Scientist: The target is a DUF3597 domain-containing protein from Pseudomonadota: MDVVGKLEDLAARHPEKLNWKTSIVDLLKLLDLDSSPQARKELAGELGCPPEKMGDSAQMNTWLHKAVLQKLAENGGNVPPELLH

The starting nanobody, numbered sequentially along its chain, is: QVQLQESGGGLVQAGGSLRLSCAASGRGVSYMAFGWYRQAPGKEREFVATIGPQGRTNYADSVKGRFTISRDNAKNTVYLQMNSLKPEDTAVYYCAAISPFEWISRGEFDEDKSYWGQGTQVTVSS

Predicted complex (target, then binder):
């Protein structure tokens, strides 16, 4: 099963409707990760976010959403290229 | 590169309580899921409890209502409160950590992708 399939299964069972394809907050909720601003900043740093993006929450969040999907793909999943832009 | 150190094991009478601790250090521990497993002599290692990064818990049926897993993210420490202990709870208890990304990608807790502590002995006498 690919990453999208696994995430859609999780989303179908989640009590909230999560827009995980477009929202980093919802993607993190789906993964049972802390989605607070401080937690996002910490995770972005752990995953290697460039320092110039860390100071702008919109740039950091966009980078982080892609980075989390890439990390899931690295651990045995496939991710459609359009989700990695 | 994640290190786990268990403590709090010991000898306790049936009906008693113990609290195990697992101190975690290393890169990424704040977003990991943690678990407790146990292994009695001559038996396979068995699942006891898991706790996700946000505190979502899961328990083996044999310990539900008696054991409580918790975590303190400020200290990167996981606890297992064990109440109403029985002789069959006697085992070496292991702390484990796994990335939530491994969980999603594999659909289950993958023990081969996990970090493990050395274990702490719990002995429950009758």
């Amino acid at each position: 099963m690919d990453v999208v399939g696994k995430l859609e299964d999780l989303a179908a069972r989640h009590p909230e409707k999560l827009n995980w394809k477009t929202s980093i907050v919802d993607l993190l909720k789906l993964l049972d990760l802390d989605s607070s601003p401080q937690a996002r900043k910490e995770l972005a740093g752990e995953l290697g976010c460039p320092p110039e993006k860390m100071g702008d929450s919109a740039q950091m969040n966009t980078w982080l959403h892609k980075a989390v999907l890439q990390k899931l793909a690295e651990n045995g999943g496939n991710v459609p290229p359009e989700l990695l832009h | 590169q994640v290190q786990l150190q268990e403590s709090g094991g010991g000898l306790v009478q049936a009906g008693g309580s113990l609290r195990l601790s697992c101190a975690a250090s290393g890169r990424g521990v704040s977003y990991m899921a943690f678990g407790w497993y146990r292994q009695a002599p001559g038996k396979e290692r068995e699942f006891v409890a898991t706790i996700g990064p946000q505190g979502r818990t899961n328990y083996a049926d044999s310990v539900k209502g008696r054991f409580t897993i918790s975590r303190d993210n400020a200290k990167n420490t996981v606890y297992l409160q064990m109440n109403s202990l029985k002789p069959e709870d006697t085992a070496v208890y292991y702390c484990a950590a796994i990335s939530p990304f491994e969980w999603i990608s594999r659909g289950e807790f993958d023990e081969d992708k996990s970090y493990w502590g050395q274990g702490t002995q719990v002995t429950v006498s009758s």

Colleague: All structures and binding outcomes here come from computational prediction, not from measurement.

Scientist: What does Y31->L + E102->Y do for the binder?

Colleague: Predicted binding is essentially unchanged. CDR1 trades an aromatic ring for leucine, and CDR3 trades an acid for a ring. Neither this candidate nor the start can be placed reliably on the target, so there are no contacts to compare. The start remains the running best.

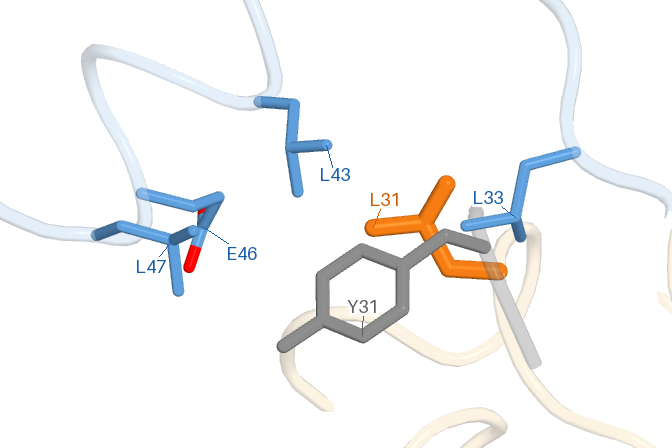
Binder Y31->L is shown with target L33, L43, E46 and L47, with the old side chain gray, the new one orange and target residues blue. Only one of the repeated predictions is pictured each time, with dashes for its possible hydrogen bonds; a bond that most other predictions lack is treated as absent in the text.

Scientist: How about S30->R + S105->I?

Colleague: Predicted binding improves, and this becomes the running best. The previously unplaced binder now has a defined position. In CDR1, R30 forms a salt bridge with target E42, while in CDR3, I105 rests against target V3, K6 and G76. Serine offers neither the charge nor the nonpolar bulk, so either replacement could be responsible.

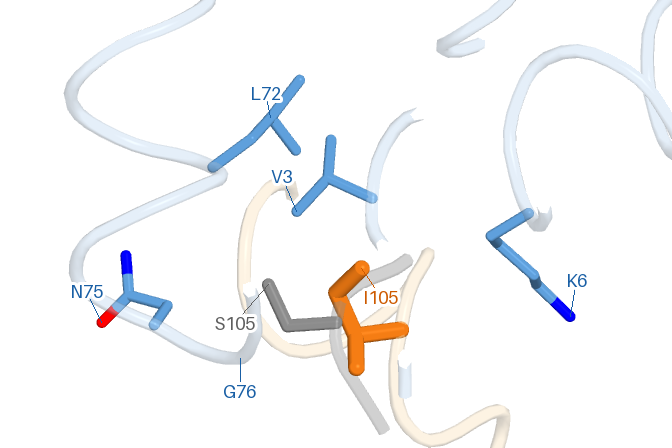
Binder S105->I is shown with target V3, K6, L72, N75 and G76.

Scientist: What happens with Q54->L + E102->D?

Colleague: Predicted binding stays level, so neither is kept. In CDR2, L54 lies against target D32, L33 and D34 as glutamine does, but lacks its hydrogen bond to the L33 backbone. The shorter acid at binder position 102 still meets target N75, and binder I105 adds contact with target M1.

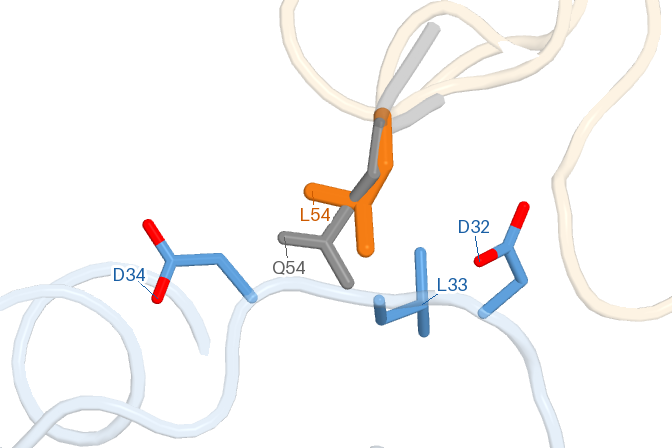
Binder Q54->L appears beside target D32, L33 and D34.

Scientist: And Y31->R + R56->K?

Colleague: This candidate improves predicted binding and takes over as the running best. Where tyrosine contacts target L43, binder R31 lies along both L33 and L43 and forms a salt bridge with target E46. Its long stem and positive tip plausibly suit leucines bordered by an acid. Either residue at CDR2 position 56 only grazes target D32. The gain comes despite binder R30 losing its salt bridge and Q54 losing contact with target D34.

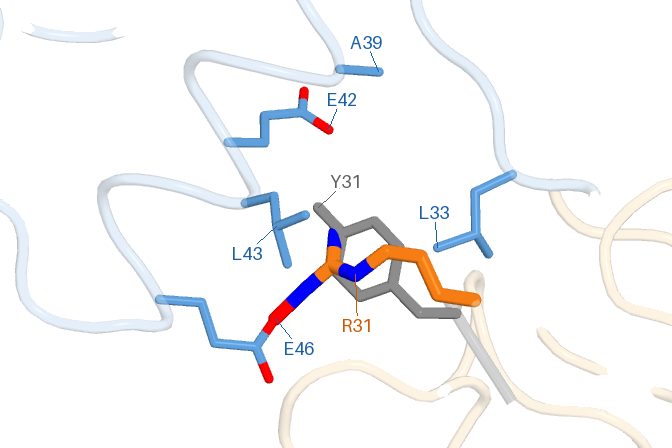
Binder Y31->R is drawn with target L33, A39, E42, L43 and E46.

Scientist: Where does G28->R + P53->A lead?

Colleague: To reduced predicted binding, so both are dropped. In CDR1, R28 forms a salt bridge with target E46 in place of glycine's backbone hydrogen bond. In CDR2, A53 exchanges proline's packing against target L33 for a backbone hydrogen bond to target D32. Binder Q54 also shifts its bonding from L33 to D32, and binder F101 loses contact with target L31 and V68. The lost nonpolar packing may outweigh the new polar contacts.

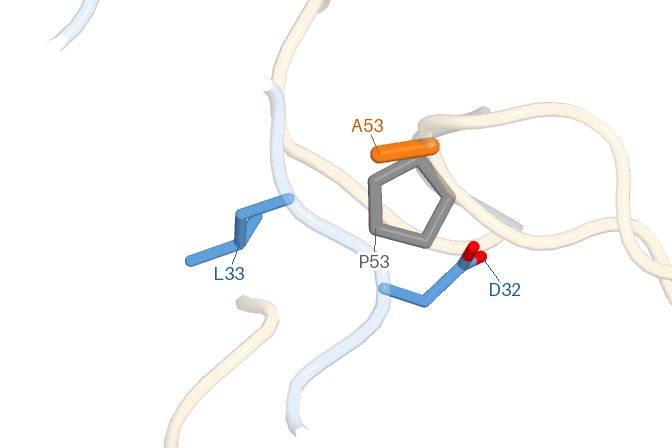
Binder P53->A is shown beside target D32 and L33.

Scientist: What about E102->T + I104->V, both in CDR3?

Colleague: Predicted binding is improved, and both join the running best. Binder T102 keeps glutamate's contact with target N75 and adds a hydrogen bond, suggesting that a short hydroxyl side chain suits that amide. The smaller V104 still sits against target L10 and L31. Elsewhere, binder R27 gains a hydrogen bond to the target E46 backbone, and I105 gains packing against target K6. The two replacements' contributions cannot be separated.

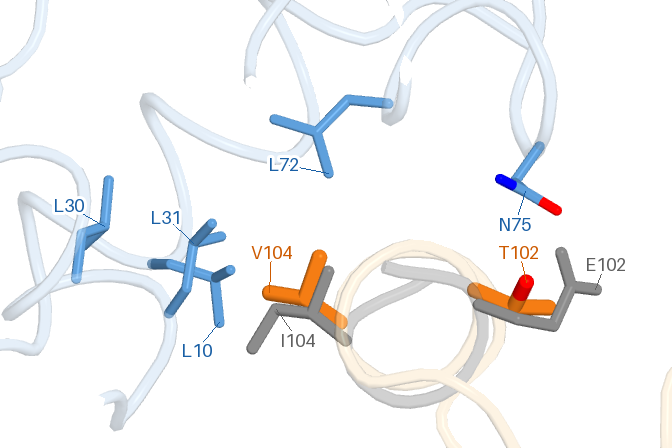
Binder E102->T + I104->V appears with target L10, L30, L31, L72 and N75.

Scientist: How does Q54->Y + T102->S compare?

Colleague: It reduces predicted binding, and the running best stands. Binder Y54 touches only target D32, giving up glutamine's packing and hydrogen bond at L33, and binder R27 loses its bond to target E46. S102 preserves threonine's contacts with target N75, so the bulky tyrosine seems the likelier cause.

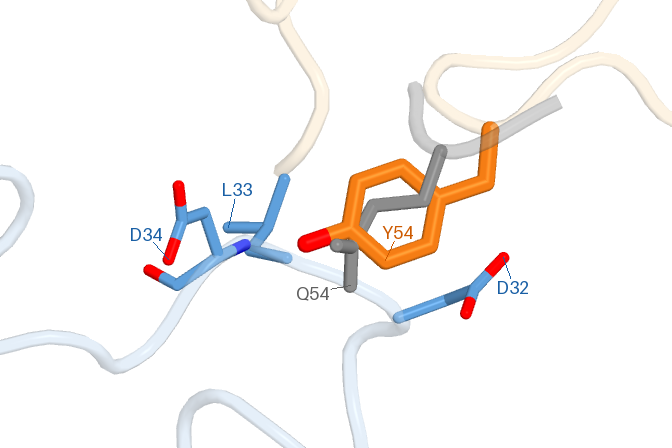
Binder Q54->Y is drawn beside target D32, L33 and D34.

Scientist: What comes of R31->G + V104->L?

Colleague: Predicted binding is greatly reduced, and the candidate is set aside. It no longer has a reliable placement. Glycine removes the side chain that reaches target L33, L43 and E46, while leucine may fit less well than valine against target L10 and L31. Either could be to blame.

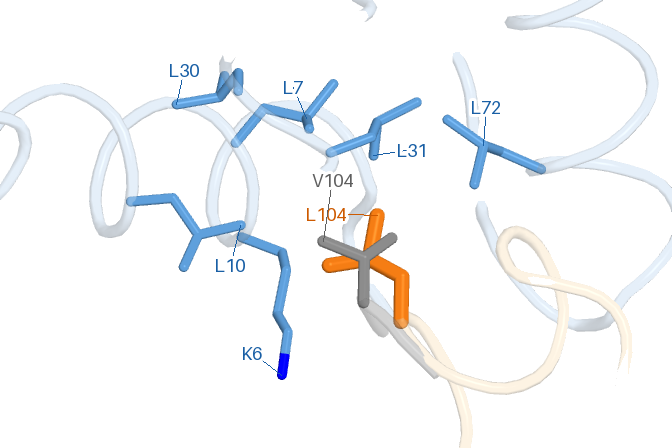
Binder V104->L is shown with target K6, L7, L10, L30, L31 and L72.

Scientist: And R31->H + P53->L?

Colleague: Here too predicted binding is sharply reduced, and neither is kept. Binder H31 only skims target L33, L43 and E46, without arginine's salt bridge, probably because histidine is shorter and mostly uncharged. L53 contacts target L33 as proline does, though it may share the blame. New hydrogen bonds from binder Q54 to target D32 do not compensate.

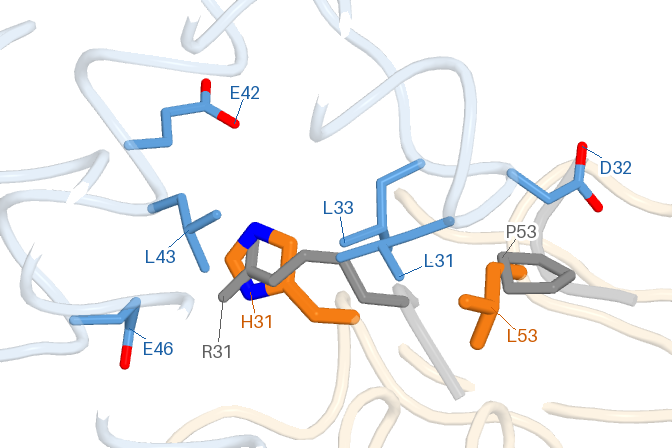
Binder R31->H + P53->L appears with target L31, D32, L33, E42, L43 and E46.

Scientist: What is the effect of Q54->G + P100->I?

Colleague: Predicted binding is about the same, so the running best holds. Binder G54 loses glutamine's packing and its bond to target L33, but hydrogen bonds to target D32 through its backbone. In CDR3, I100 takes over proline's contact with L33. Binder P53 and F101 gain packing against target D32 and L33 respectively, so gains and losses may cancel.

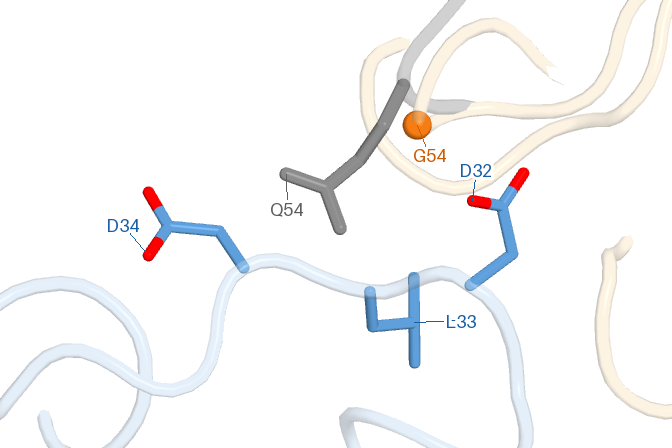
Binder Q54->G is shown with target D32, L33 and D34.

Scientist: What about K56->R + P100->I?

Colleague: That pair improves predicted binding and gives a new running best. Whereas lysine only brushes target D32, binder R56 packs against it and hydrogen bonds to the backbones of target K29 and L30. The binder backbone at 54, 55 and 56 now bonds to D32, although Q54 loses its bond to target L33. I100 keeps proline's L33 contact. Arginine's several donors suit backbone carbonyls, but it makes little contact in earlier candidates, so its value probably depends on the surrounding residues.

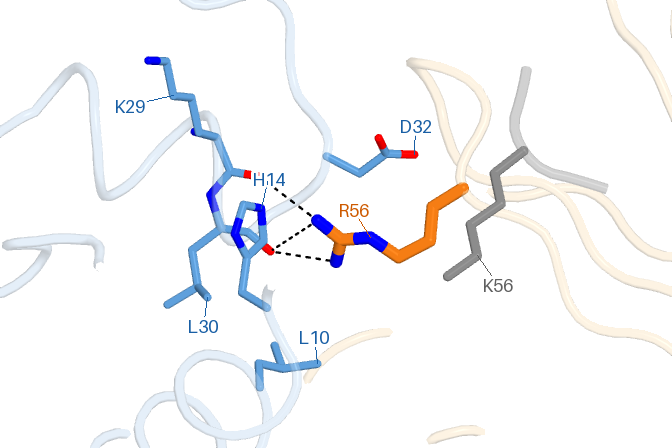
Binder K56->R is drawn with target L10, H14, K29, L30 and D32.

Scientist: How does Q54->L + R106->S fare?

Colleague: Predicted binding is reduced, and both are discarded. Binder L54 retains glutamine's contacts, and S106 in CDR3 loses only a faint touch on target N75. However, binder G55 and R56 lose their backbone bonds to target D32, and R56 its bond to target L30. The cost may lie in how the neighbouring CDR2 residues sit.

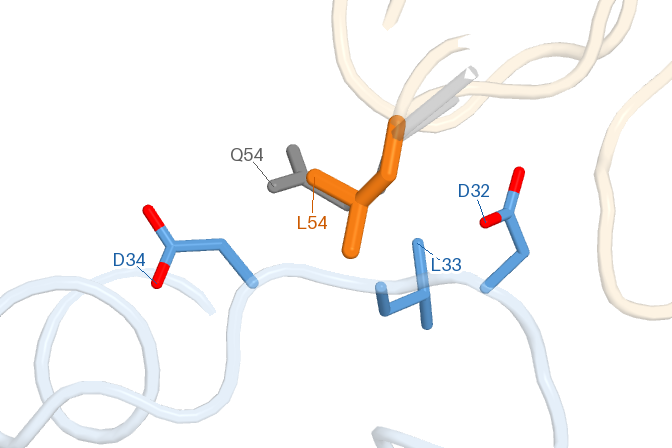
Binder Q54->L is shown beside target D32, L33 and D34.

Scientist: And R31->W + R56->T?

Colleague: This leaves predicted binding roughly unchanged, and the running best stays. Binder W31 lies against target L43 and E46, without arginine's salt bridge or L33 contact. T56 hydrogen bonds to target D32 but no longer reaches K29 and L30. A broad ring and a small polar residue can apparently stand in for the two arginines, though the contacts do not fully explain the tie.

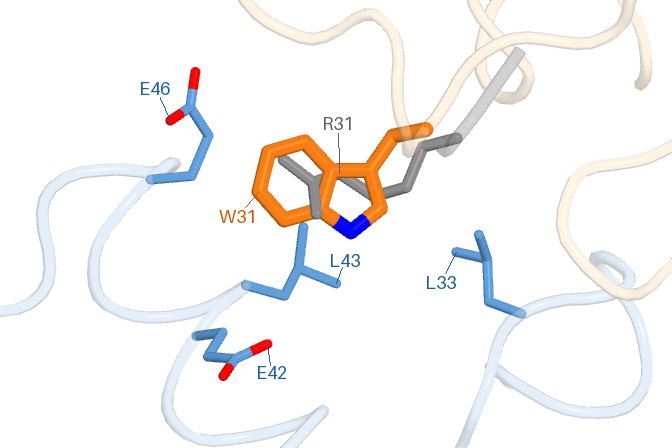
Binder R31->W appears with target L33, E42, L43 and E46.

Scientist: What does R56->Y + V104->L give?

Colleague: A large reduction in predicted binding, so neither carries forward. Binder Y56 touches target D32 without any of arginine's hydrogen bonds, and Q54 and G55 each lose a bond to D32. L104 keeps target L31 and gains a backbone bond to target K6, but loses L10 and L72. Both candidates containing L104 fare very poorly, which suggests a tight space, although neither isolates that replacement.

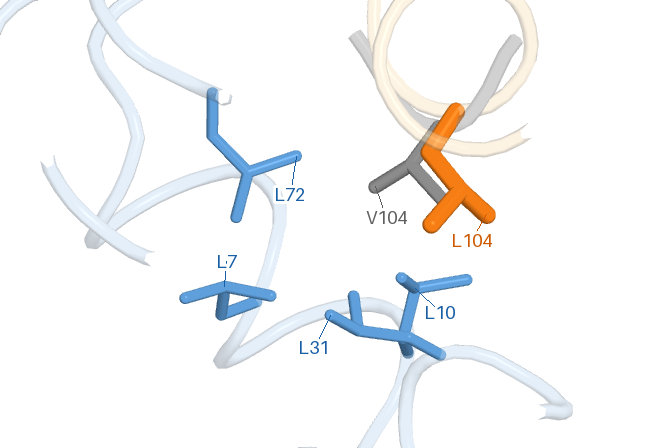
Binder V104->L is drawn with target L7, L10, L31 and L72.

Scientist: How about Q54->L + T102->V?

Colleague: Predicted binding drops, leaving the running best in place. Valine resembles threonine in shape but has no hydroxyl, so binder V102 touches target N75 without a hydrogen bond. L54 keeps glutamine's packing, yet binder positions 54, 55 and 56 each lose a bond to target D32, and I105 loses target V3. Either loop could account for the decline.

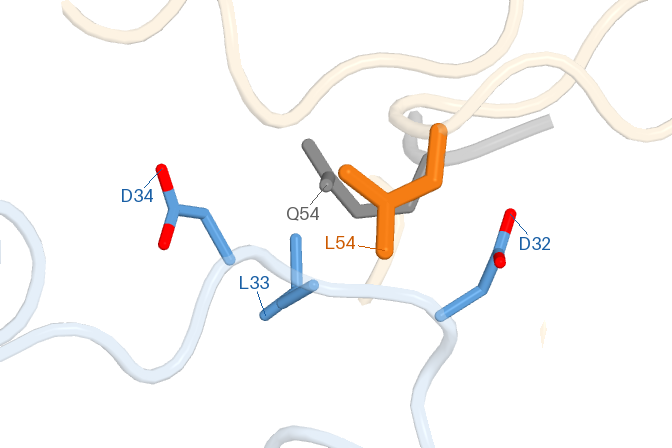
Binder Q54->L is pictured with target D32, L33 and D34.

Scientist: What happens with Q54->K + R56->I?

Colleague: The candidate shows reduced predicted binding and is not adopted. Binder K54 forms no salt bridge with the nearby acids, and loses contact with target D34 and one bond to D32. I56 still touches D32 but makes none of arginine's hydrogen bonds, and G55 also loses its bond. This target loop seems to reward hydrogen bond geometry more than nearby positive charge.

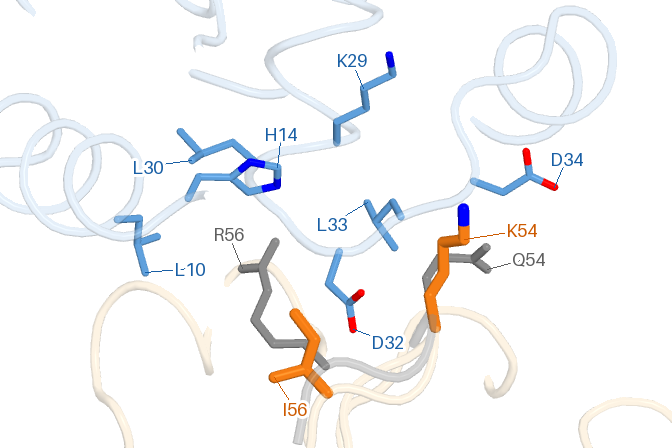
Binder Q54->K + R56->I appears with target L10, H14, K29, L30, D32, L33 and D34.

Scientist: Which design is best overall?

Colleague: The one carrying S30->R + Y31->R + P100->I + E102->T + I104->V + S105->I, with position 56 back at arginine. Its predicted binding is greatly improved over the start, and its interface is modelled with confidence: QVQLQESGGGLVQAGGSLRLSCAASGRGVRRMAFGWYRQAPGKEREFVATIGPQGRTNYADSVKGRFTISRDNAKNTVYLQMNSLKPEDTAVYYCAAISIFTWVIRGEFDEDKSYWGQGTQVTVSS

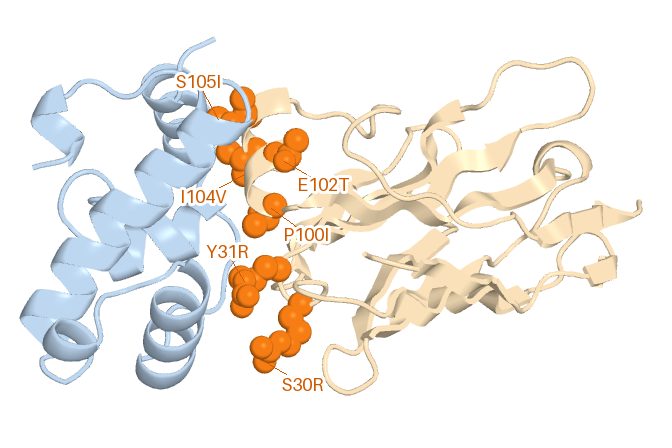
The whole complex shows the target in pale blue and the binder in pale orange, with side chains that differ from the start as orange spheres.

Scientist: So what does this target want from a binder?

Colleague: The predictions favor a largely nonpolar CDR3 against the target's helices and adjoining loops. Binder I100 covers target L33, F101 meets target L31, L33, K71 and L72, and I105 spans target V3, K6, L72, N75 and G76. Compact valine suits binder position 104, against target L10, L31 and L72, while threonine at 102 supplies a hydroxyl for target N75.

At binder position 31, they favor a side chain large enough to reach target L43 and E46, with arginine adding a salt bridge and tryptophan a possible alternative. In CDR2, they favor P53 against target D32 and L33, the backbone of Q54, G55 and R56 bonded to D32, and R56 reaching the backbone of target K29 and L30.

Because the replacements come in pairs, the cautions are inferences. The predictions favor avoiding glycine or histidine at binder position 31, leucine at 104, loss of the hydroxyl at 102, and CDR2 replacements, such as tyrosine or isoleucine at 56, that give up hydrogen bonds around target D32.